Mutating a minibinder against a DinB family protein

The target is a DinB family protein from Ignavibacteriota.

Target sequence: MKKRGGFVVAIEHFRTARGLVKKLVDGLSEEQLFAVPQGYANNIAWNAAHVVVTQQLILYKLSGLELHVSEEAVESFRKGTGLEKITPKLFWEAMDFLVEAPEQLSKDYERGVFESFETYETSTGIVLHNIDEAILFNNYHEGIHLGYMMAMRRSI

Starting binder: SEAYDLVEYLKSQAESLMAQEEENEEFYKQLLGQILVHLKFLVAGEPLSESDTIGTTADDDEMEDFLNSPEFIDWMENN

Predicted starting complex, target first:
């Protein structure tokens, strides 16, 4: 697999992650999604929308591209936010993009729209230098939050 | 099981990384190391925090050794 035209496997992994998030979300009521489990600082709704928003930030914003999520969604679900701004409306708008995001990435990557990338150091110390590294790191990051959501579900 | 699905997802990512020749070897070793730590925590049934992965690295041999270990194989068969 070559980096440019051969990133098919990485995008298939992205589809898989989003399918697992969708399955988890679809199995819960809105009340359950927004419940803060005992011992946790946020909820499943925040974590699911957080992966949607974060993928756009580290792939698209760091590439100097327009986001497919609103500024309001970013400010409600990005790293460092609490629960004071989140609403079911914003959450379900993010979920409308949940499984569309892999298809948009596939098209954009094939078309070569990612022409530059702002080097970014993640909180784990891994530095992202280009879109290929960002895609690979994002796949792992979504796995972190998926595991966190699964743990939360056992407590709601 | 959901735990199996997450472990399978992470395993598939690790296998894909091991199959590639990477121009930025440091990024590669760091990401592989973080996946390895996450897999070990999941198989052990231990909670993982993001800080548990800081500073970890792994090469292909370390990941391959774990994925072929009796511990990992037995876990996959029972979950």
């Amino acid at each position: 697999m070559k980096k440019r035209g051969g990133f098919v496997v990485a995008i298939e992994h992205f589809r898989t992650a989003r399918g697992l998030v969708k399955k988890l979300v679809d199995g819960l009521s809105e009340e359950q999604l927004f419940a803060v489990p005992q011992g946790y600082a946020n909820n499943i709704a925040w974590n699911a929308a957080h992966v949607v928003v974060t993928q756009q930030l580290i792939l698209y914003k760091l590439s100097g591209l327009e986001l497919h999520v609103s500024e309001e969604a970013v400010e409600s679900f990005r790293k460092g936010t609490g629960l004071e701004k989140i609403t079911p409306k914003l959450f379900w708008e993010a979920m409308d993009f949940l499984v569309e995001a892999p298809e948009q990435l596939s098209k954009d990557y094939e078309r070569g729209v990612f022409e530059s990338f702002e080097t970014y150091e993640t909180s784990t110390g891994i530095v992202l230098h280009n879109i290929d590294e960002a895609i690979l790191f994002n796949n792992y990051h979504e796995g972190i939050h998926l595991g966190y959501m699964m743990a939360m579900r056992r407590s709601i | 099981s959901e735990a199996y699905d997450l472990v399978e997802y992470l395993k598939s990512q690790a296998e894909s990384l091991m199959a590639q020749e990477e121009e930025n070897e440091e990024f590669y070793k760091q990401l592989l190391g973080q996946i390895l730590v996450h897999l070990k925590f999941l198989v052990a049934g231990e909670p993982l925090s993001e800080s548990d992965t800081i500073g970890t690295t792994a090469d292909d041999d370390e990941m391959e050794d774990f994925l072929n270990s009796p511990e990992f194989i037995d876990w996959m068969e029972n979950n």

Every structure and every change in binding described here comes from computation, not from measurement.

The first candidate carries Leu6His and Ser12Tyr, which leave it a far weaker binder in the prediction. In the starting design, Leu6 on the first helix rests against target Gly143, Leu146 and Met150, while Ser12 hydrogen bonds to target His13. Histidine may be too polar for that greasy patch, or tyrosine too large for its spot, but no reliable pose emerges to settle it.

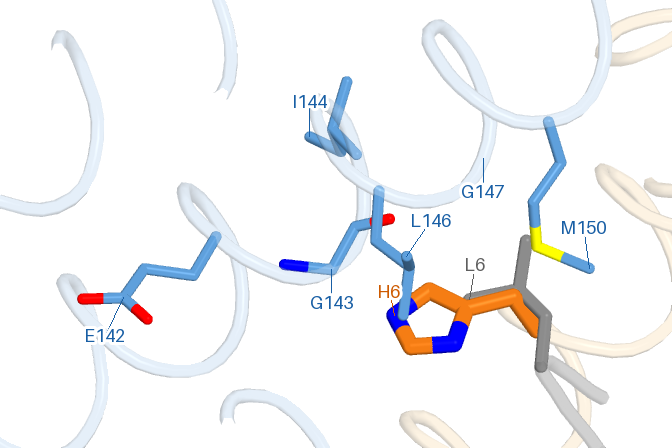
Leu6His near target Gly143, Leu146 and Met150, with the old side chain in gray, the new one in orange and target residues in blue. These views use one predicted model apiece and draw its polar contacts as dashes; the discussion ignores those that don't recur across predictions.

The Gln13Val and Ile54Lys variant should bind more tightly than the starting design. Valine keeps the glutamine's contact with target His13 but gives up Asn139 and a hydrogen bond to the backbone of Tyr140. Lys54 lies against target Thr124, as isoleucine did, and binder Gln34 gains a hydrogen bond to that threonine's backbone. The contacts do not reveal which mutation helps. Both carry forward, and this becomes the current lead.

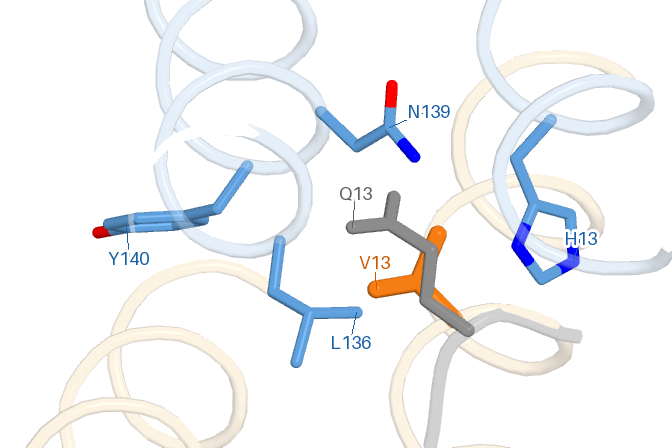
Gln13Val beside target His13, Leu136, Asn139 and Tyr140.

With Leu6Trp and His38Tyr, the binder is expected to bind worse than the current lead. Tryptophan hydrogen bonds to the backbone of target Gly143 and packs on Leu146, Gly147 and Met150. Tyr38, on the second helix, keeps the histidine's contact with target Ile144 but loses Tyr140. Binder Ser12 and Gln34 also lose hydrogen bonds, so the larger rings may be nudging the helices out of place.

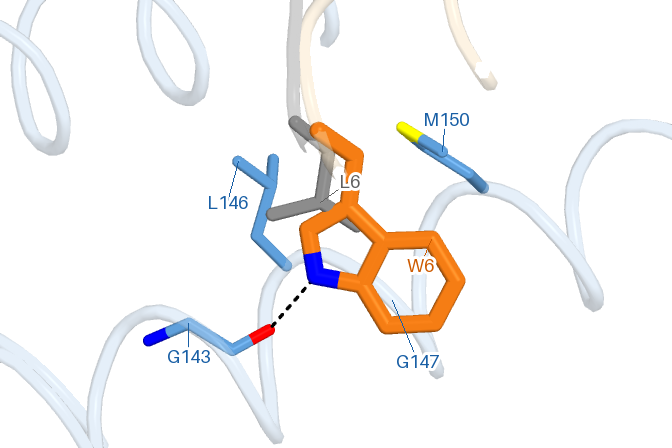
Leu6Trp with target Gly143, Leu146, Gly147 and Met150.

Glu23Lys together with Phe27Val is predicted to weaken binding. Binder position 23, in the loop between the first two helices, only grazes the target as glutamate and has no lasting contact as lysine. Phe27 spans target Ile126, Glu133 and Leu136, whereas valine falls short of Leu136. That loss of hydrophobic cover is the likelier cause.

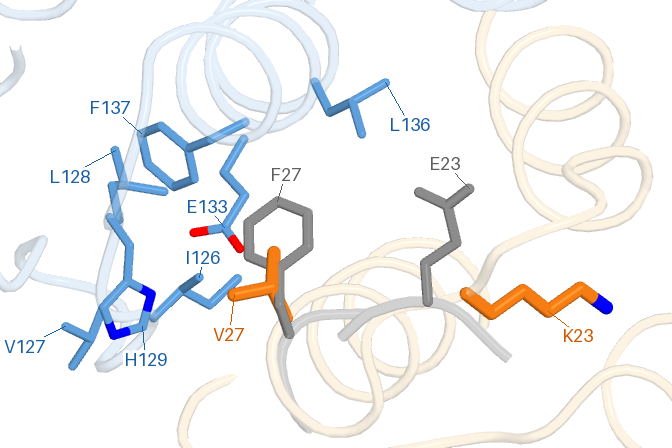
Phe27Val and Glu23Lys, with target Ile126, Glu133 and Leu136.

For Gln20Ser plus Gln30Glu, the computed outcome is roughly flat, and the current lead stays. Loop residue Gln20 skims target Lys3, Gly6 and Leu136, while serine settles against Lys3. Glu30 leans on target Ile126 just as glutamine did, which suggests that this contact does not depend on the amide.

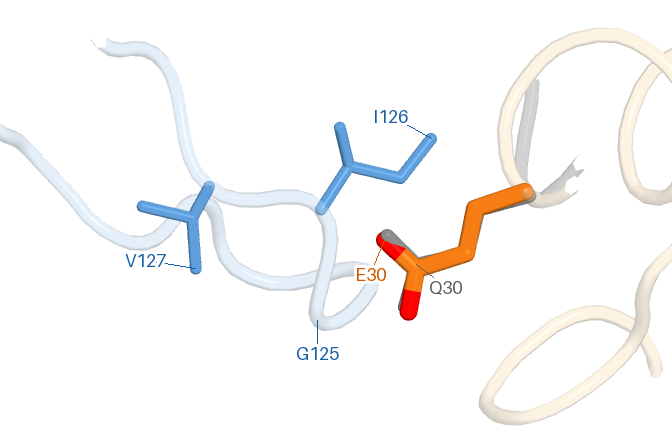
Gln30Glu beside target Gly125, Ile126 and Val127.

A candidate carrying Leu48Lys and Glu50Asn falls far below the current lead in predicted binding. Leu48 only brushes target Tyr148, but Glu50 hydrogen bonds to target Ser123 and His141 and packs on Thr124 and Ile144. Neither replacement holds a steady contact. The pose shifts, and binder Gln34 loses its hydrogen bonds to target Thr124. This loop may help position the binder, though either mutation could be what disturbs it.

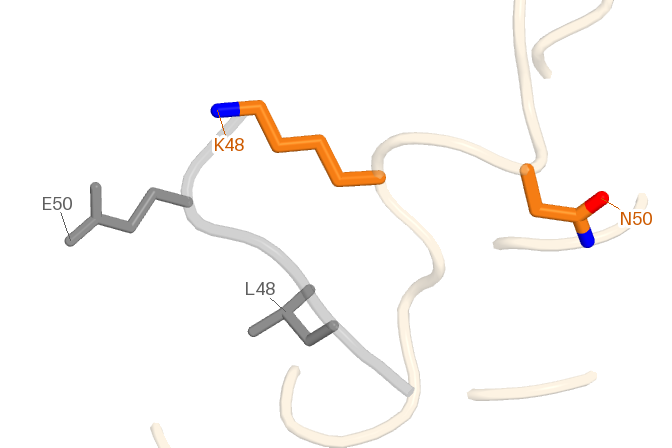
Glu50Asn and Leu48Lys, with the old binder laid onto the new pose and no target residue near enough to draw.

Ser16Asn, Asn24Asp and Gln30Ser leave the binder about equally good in the model. Asn16 reaches further than serine, packing on target Val9 and His13 and hydrogen bonding to the backbone of Gly6. Asp24 loses the asparagine's hydrogen bond to target Glu133, and Ser30 still touches Ile126. Elsewhere, binder Glu22 forms a salt bridge with target Lys3, while binder Glu25 comes close to the like-charged Glu133. Gains and losses may cancel, and none of these mutations is kept.

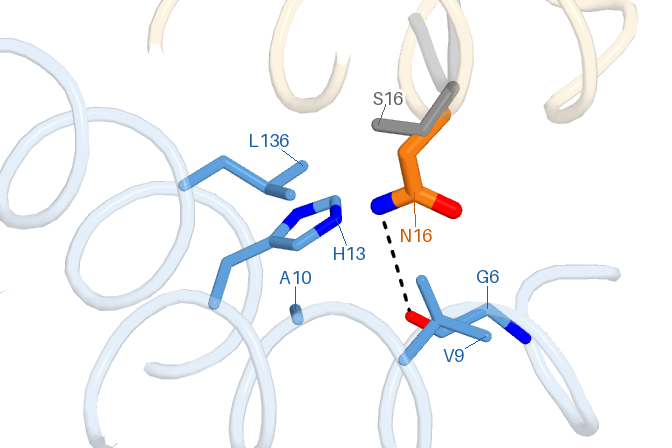
Ser16Asn with target Gly6, Val9, Ala10 and His13.

The Gln20Ile, Glu23Arg and Glu50Asp variant should bind about as well as the current lead. Ile20 packs on target Leu136, though binder Leu17 loses its contact there, and Arg23 finds no stable partner. The shorter Asp50 gives up the glutamate's hydrogen bonds and only skims target Ser123 and Tyr148. Those bonds therefore look dispensable, at least in this combination and with the negative charge retained. The current lead stays.

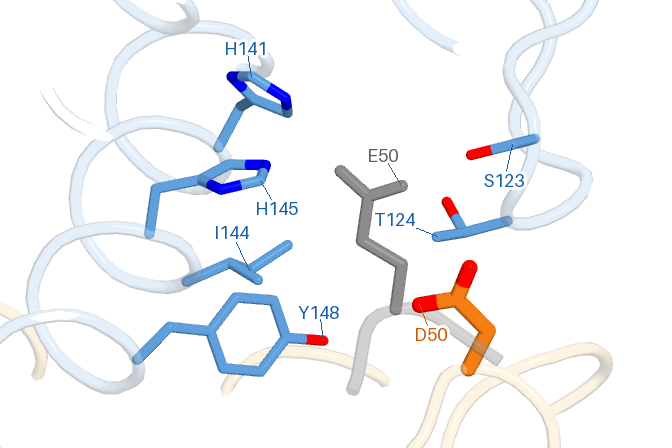
Glu50Asp near target Ser123, His141, Ile144 and Tyr148.

If Leu6Ile, Asn24Ser and Phe27Tyr are made, the binder is expected to bind far worse. They look conservative, but isoleucine branches close to the backbone where Leu6 meets target Gly143, serine shortens the side chain that bonds to target Glu133, and tyrosine adds a hydroxyl to the ring lying on target Ile126 and Leu136. The model finds no dependable pose, so the cause stays open.

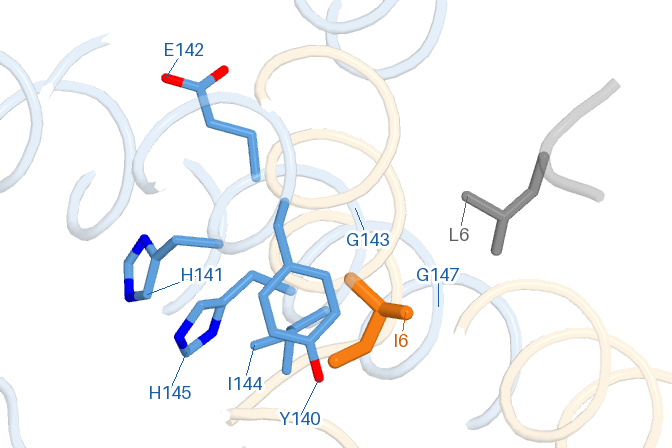
Leu6Ile laid onto the earlier design's pose, near target Gly143, Ile144 and Gly147.

Glu2Lys with Val13Ser is predicted to weaken binding sharply. Glu2, at the start of the first helix, forms a salt bridge with target Arg153. Lysine keeps the packing on target Met150 but puts a positive charge beside that arginine. Ser13 gains a hydrogen bond to target His13 as binder Ser12 loses its own. Turning attraction into repulsion is a plausible cause, though the serine may contribute.

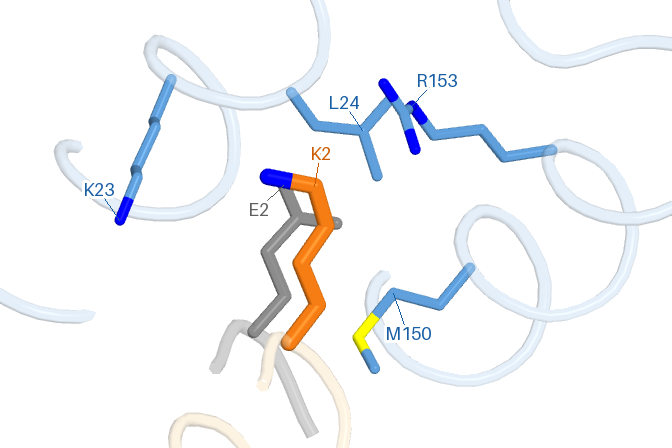
Glu2Lys with target Lys23, Leu24, Met150 and Arg153.

For Glu2Arg, Glu23Val and Leu31Val, the computed outcome is strongly negative. Arginine again replaces the partner of target Arg153 with a positive charge, while position 23 had little contact to lose. Valine shortens binder Leu31, which sits among target Ile126, Leu136, Phe137 and Tyr140. Repulsion and poorer packing could both matter, but there is no trustworthy pose to check.

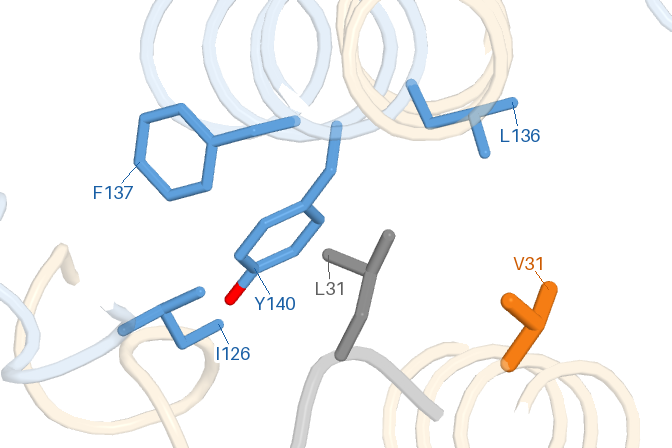
Leu31Val laid onto the earlier design's pose, with target Ile126, Leu136, Phe137 and Tyr140.

A candidate with Phe27Met and Leu31Val greatly underperforms the current lead in the prediction. Methionine keeps the phenylalanine's contacts with target Ile126, Glu133 and Leu136 and adds Phe137. Val31, however, holds only target Tyr140, which binder His38 no longer touches. Leucine's reach seems needed to fill this hydrophobic patch, although losing the ring at position 27 may also cost something.

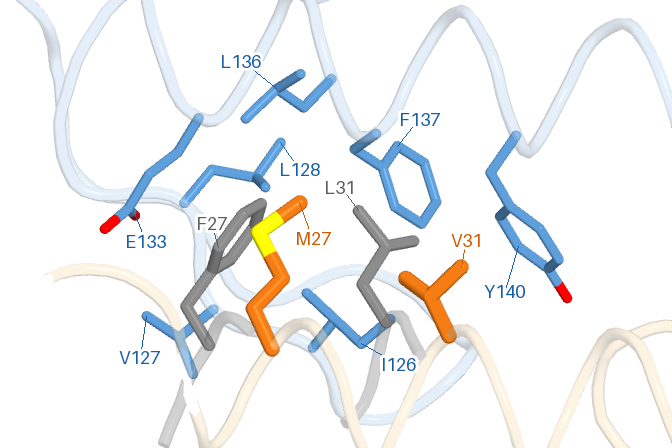
Phe27Met and Leu31Val with target Ile126, Leu136, Phe137 and Tyr140.

Glu2Tyr, Leu31Thr and Glu50Leu leave the binder weaker, according to the model. Tyr2 spreads over target Lys23, Leu24, Met150 and Arg153 but cannot form the salt bridge, though binder Asp5 gains one with Lys23. The small, polar Thr31 nearly withdraws from the hydrophobic patch, just grazing target Ile126. Leu50 keeps only target Ile144. The new contacts apparently do not repay these losses.

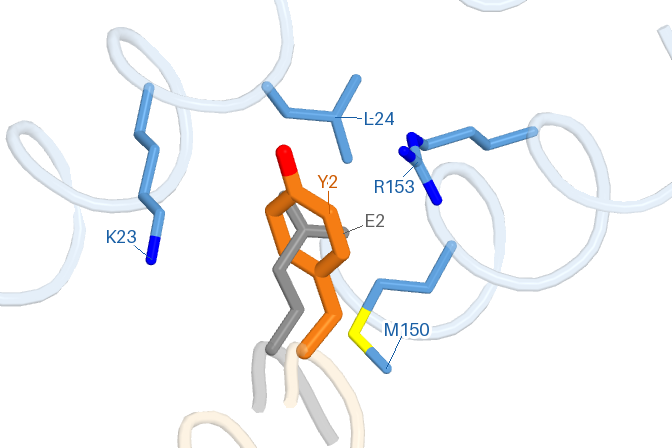
Glu2Tyr against target Lys23, Leu24, Met150 and Arg153.

The Gln20Leu, Glu23Asp and Phe27Pro variant should bind far less tightly than the current lead. Leu20 picks up target Leu136, and Asp23 makes no lasting contact. Pro27 retains only a glancing touch on target Ile126, and binder Asn24 loses its hydrogen bond to target Glu133. Proline is the main suspect, since it removes the ring's broad surface and lacks the backbone NH that helices use for hydrogen bonding.

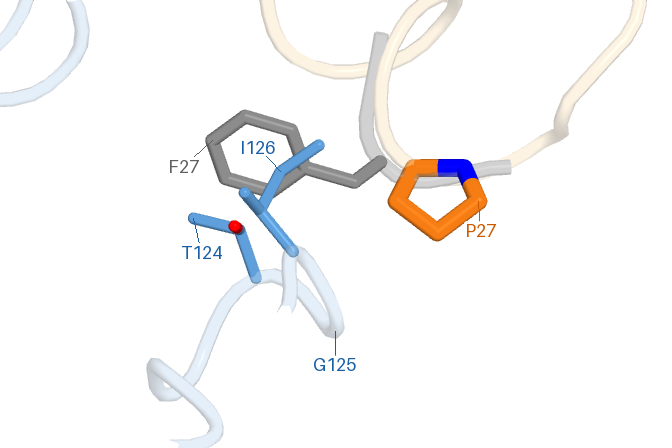
Phe27Pro near target Thr124, Gly125 and Ile126, with the old binder laid onto the new pose.

With Tyr9Arg, Ser16Ile and Tyr28His, the binder is expected to bind worse. Tyr9 lies across target His13, Thr16 and Ala17 and hydrogen bonds to the backbone of Asn139, while arginine keeps only His13. Ile16 adds packing on target Val9, Ala10 and His13, but His28 loses the tyrosine's contact with target Leu136. Binder Asp5 and Leu6 also lose contacts, hinting that Tyr9 helps seat the first helix.

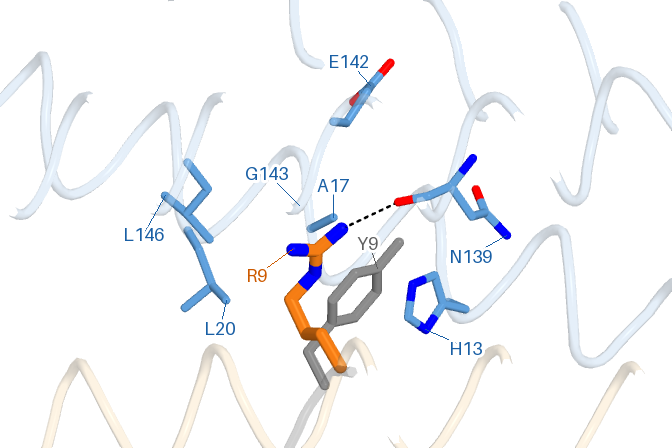
Tyr9Arg with target His13, Ala17, Leu20 and Asn139.

Glu23Arg plus Gln34Ser is predicted to leave binding essentially unchanged, so the current lead stays. Arg23 again has no steady partner. Ser34 still touches target Tyr140 but gives up the glutamine's hydrogen bonds to Thr124 and Tyr140 and its packing on Ile126. Binder Phe27 gains target Leu128, yet the contacts do not really explain why so much can go at no apparent cost.

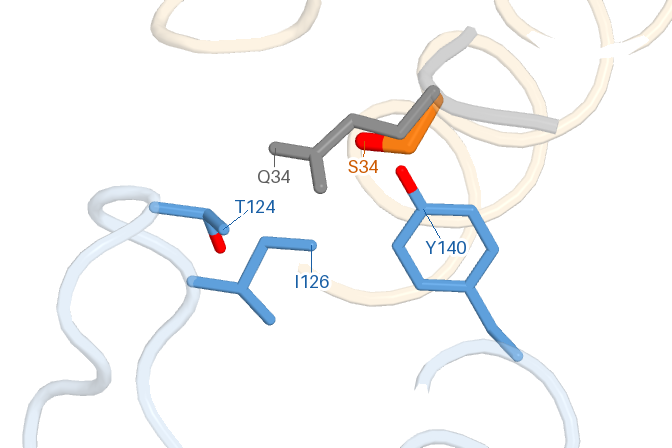
Gln34Ser with target Thr124, Ile126 and Tyr140.

For Glu22Ile, Asn24Asp and Gln30Ser, the computed outcome is positive for binding. Ile22 lightly touches target Leu136, where glutamate had no steady contact. Asp24 trades the hydrogen bond to target Glu133 for one to His129, though it stays close to Glu133's like charge. Ser30 remains on target Ile126, and binder Phe27 extends to target Leu128. Asn24Asp and Gln30Ser were neutral alongside Ser16Asn, so the gain may depend on adding Ile22 or keeping Ser16. All three mutations are kept.

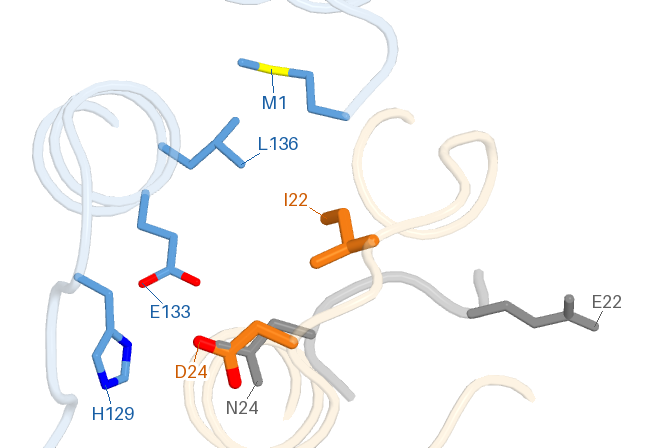
Asn24Asp and Glu22Ile with target Met1, His129, Glu133 and Leu136.

This candidate is the best overall, with a confidently modelled interface and better predicted binding than the start. It carries Gln13Val, Glu22Ile, Asn24Asp, Gln30Ser and Ile54Lys.

Final binder: SEAYDLVEYLKSVAESLMAQEIEDEEFYKSLLGQILVHLKFLVAGEPLSESDTKGTTADDDEMEDFLNSPEFIDWMENN

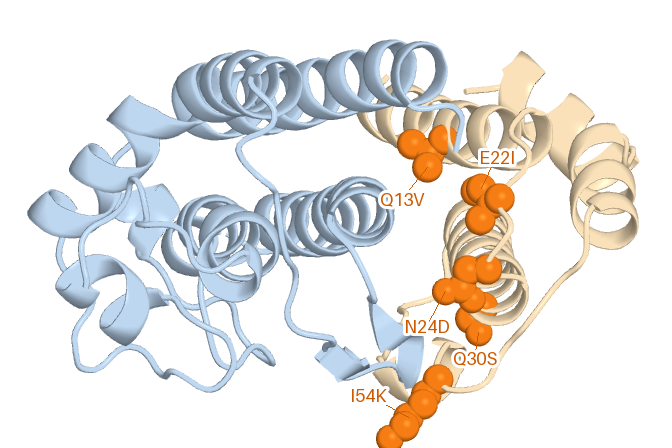
The whole final complex, with the target in pale blue, the binder in pale orange and side chains that differ from the start as orange spheres.

The predictions favor a binder whose second helix covers the hydrophobic patch of target Ile126, Leu136, Phe137 and Tyr140, with phenylalanine at position 27, leucine at 31, and Ile35 and His38 continuing along Tyr140. On the first helix, they favor leucine at 6 against target Gly143, Leu146 and Met150, tyrosine at 9 across target His13, Thr16 and Ala17, and glutamate at 2 opposite target Arg153. An acidic side chain at 50 also looks preferable. Because mutations always came in groups, each of these preferences is an inference.

The room to vary appears to lie in the binder's loop at positions 20 to 24, and at 30 and 34, where serine is tolerated. The predictions argue against a positive charge facing target Arg153, shorter side chains at binder position 31, and even similar-looking replacements for Leu6 or Phe27. They also caution against adding contacts at the edges while giving up packing on the target's hydrophobic patches.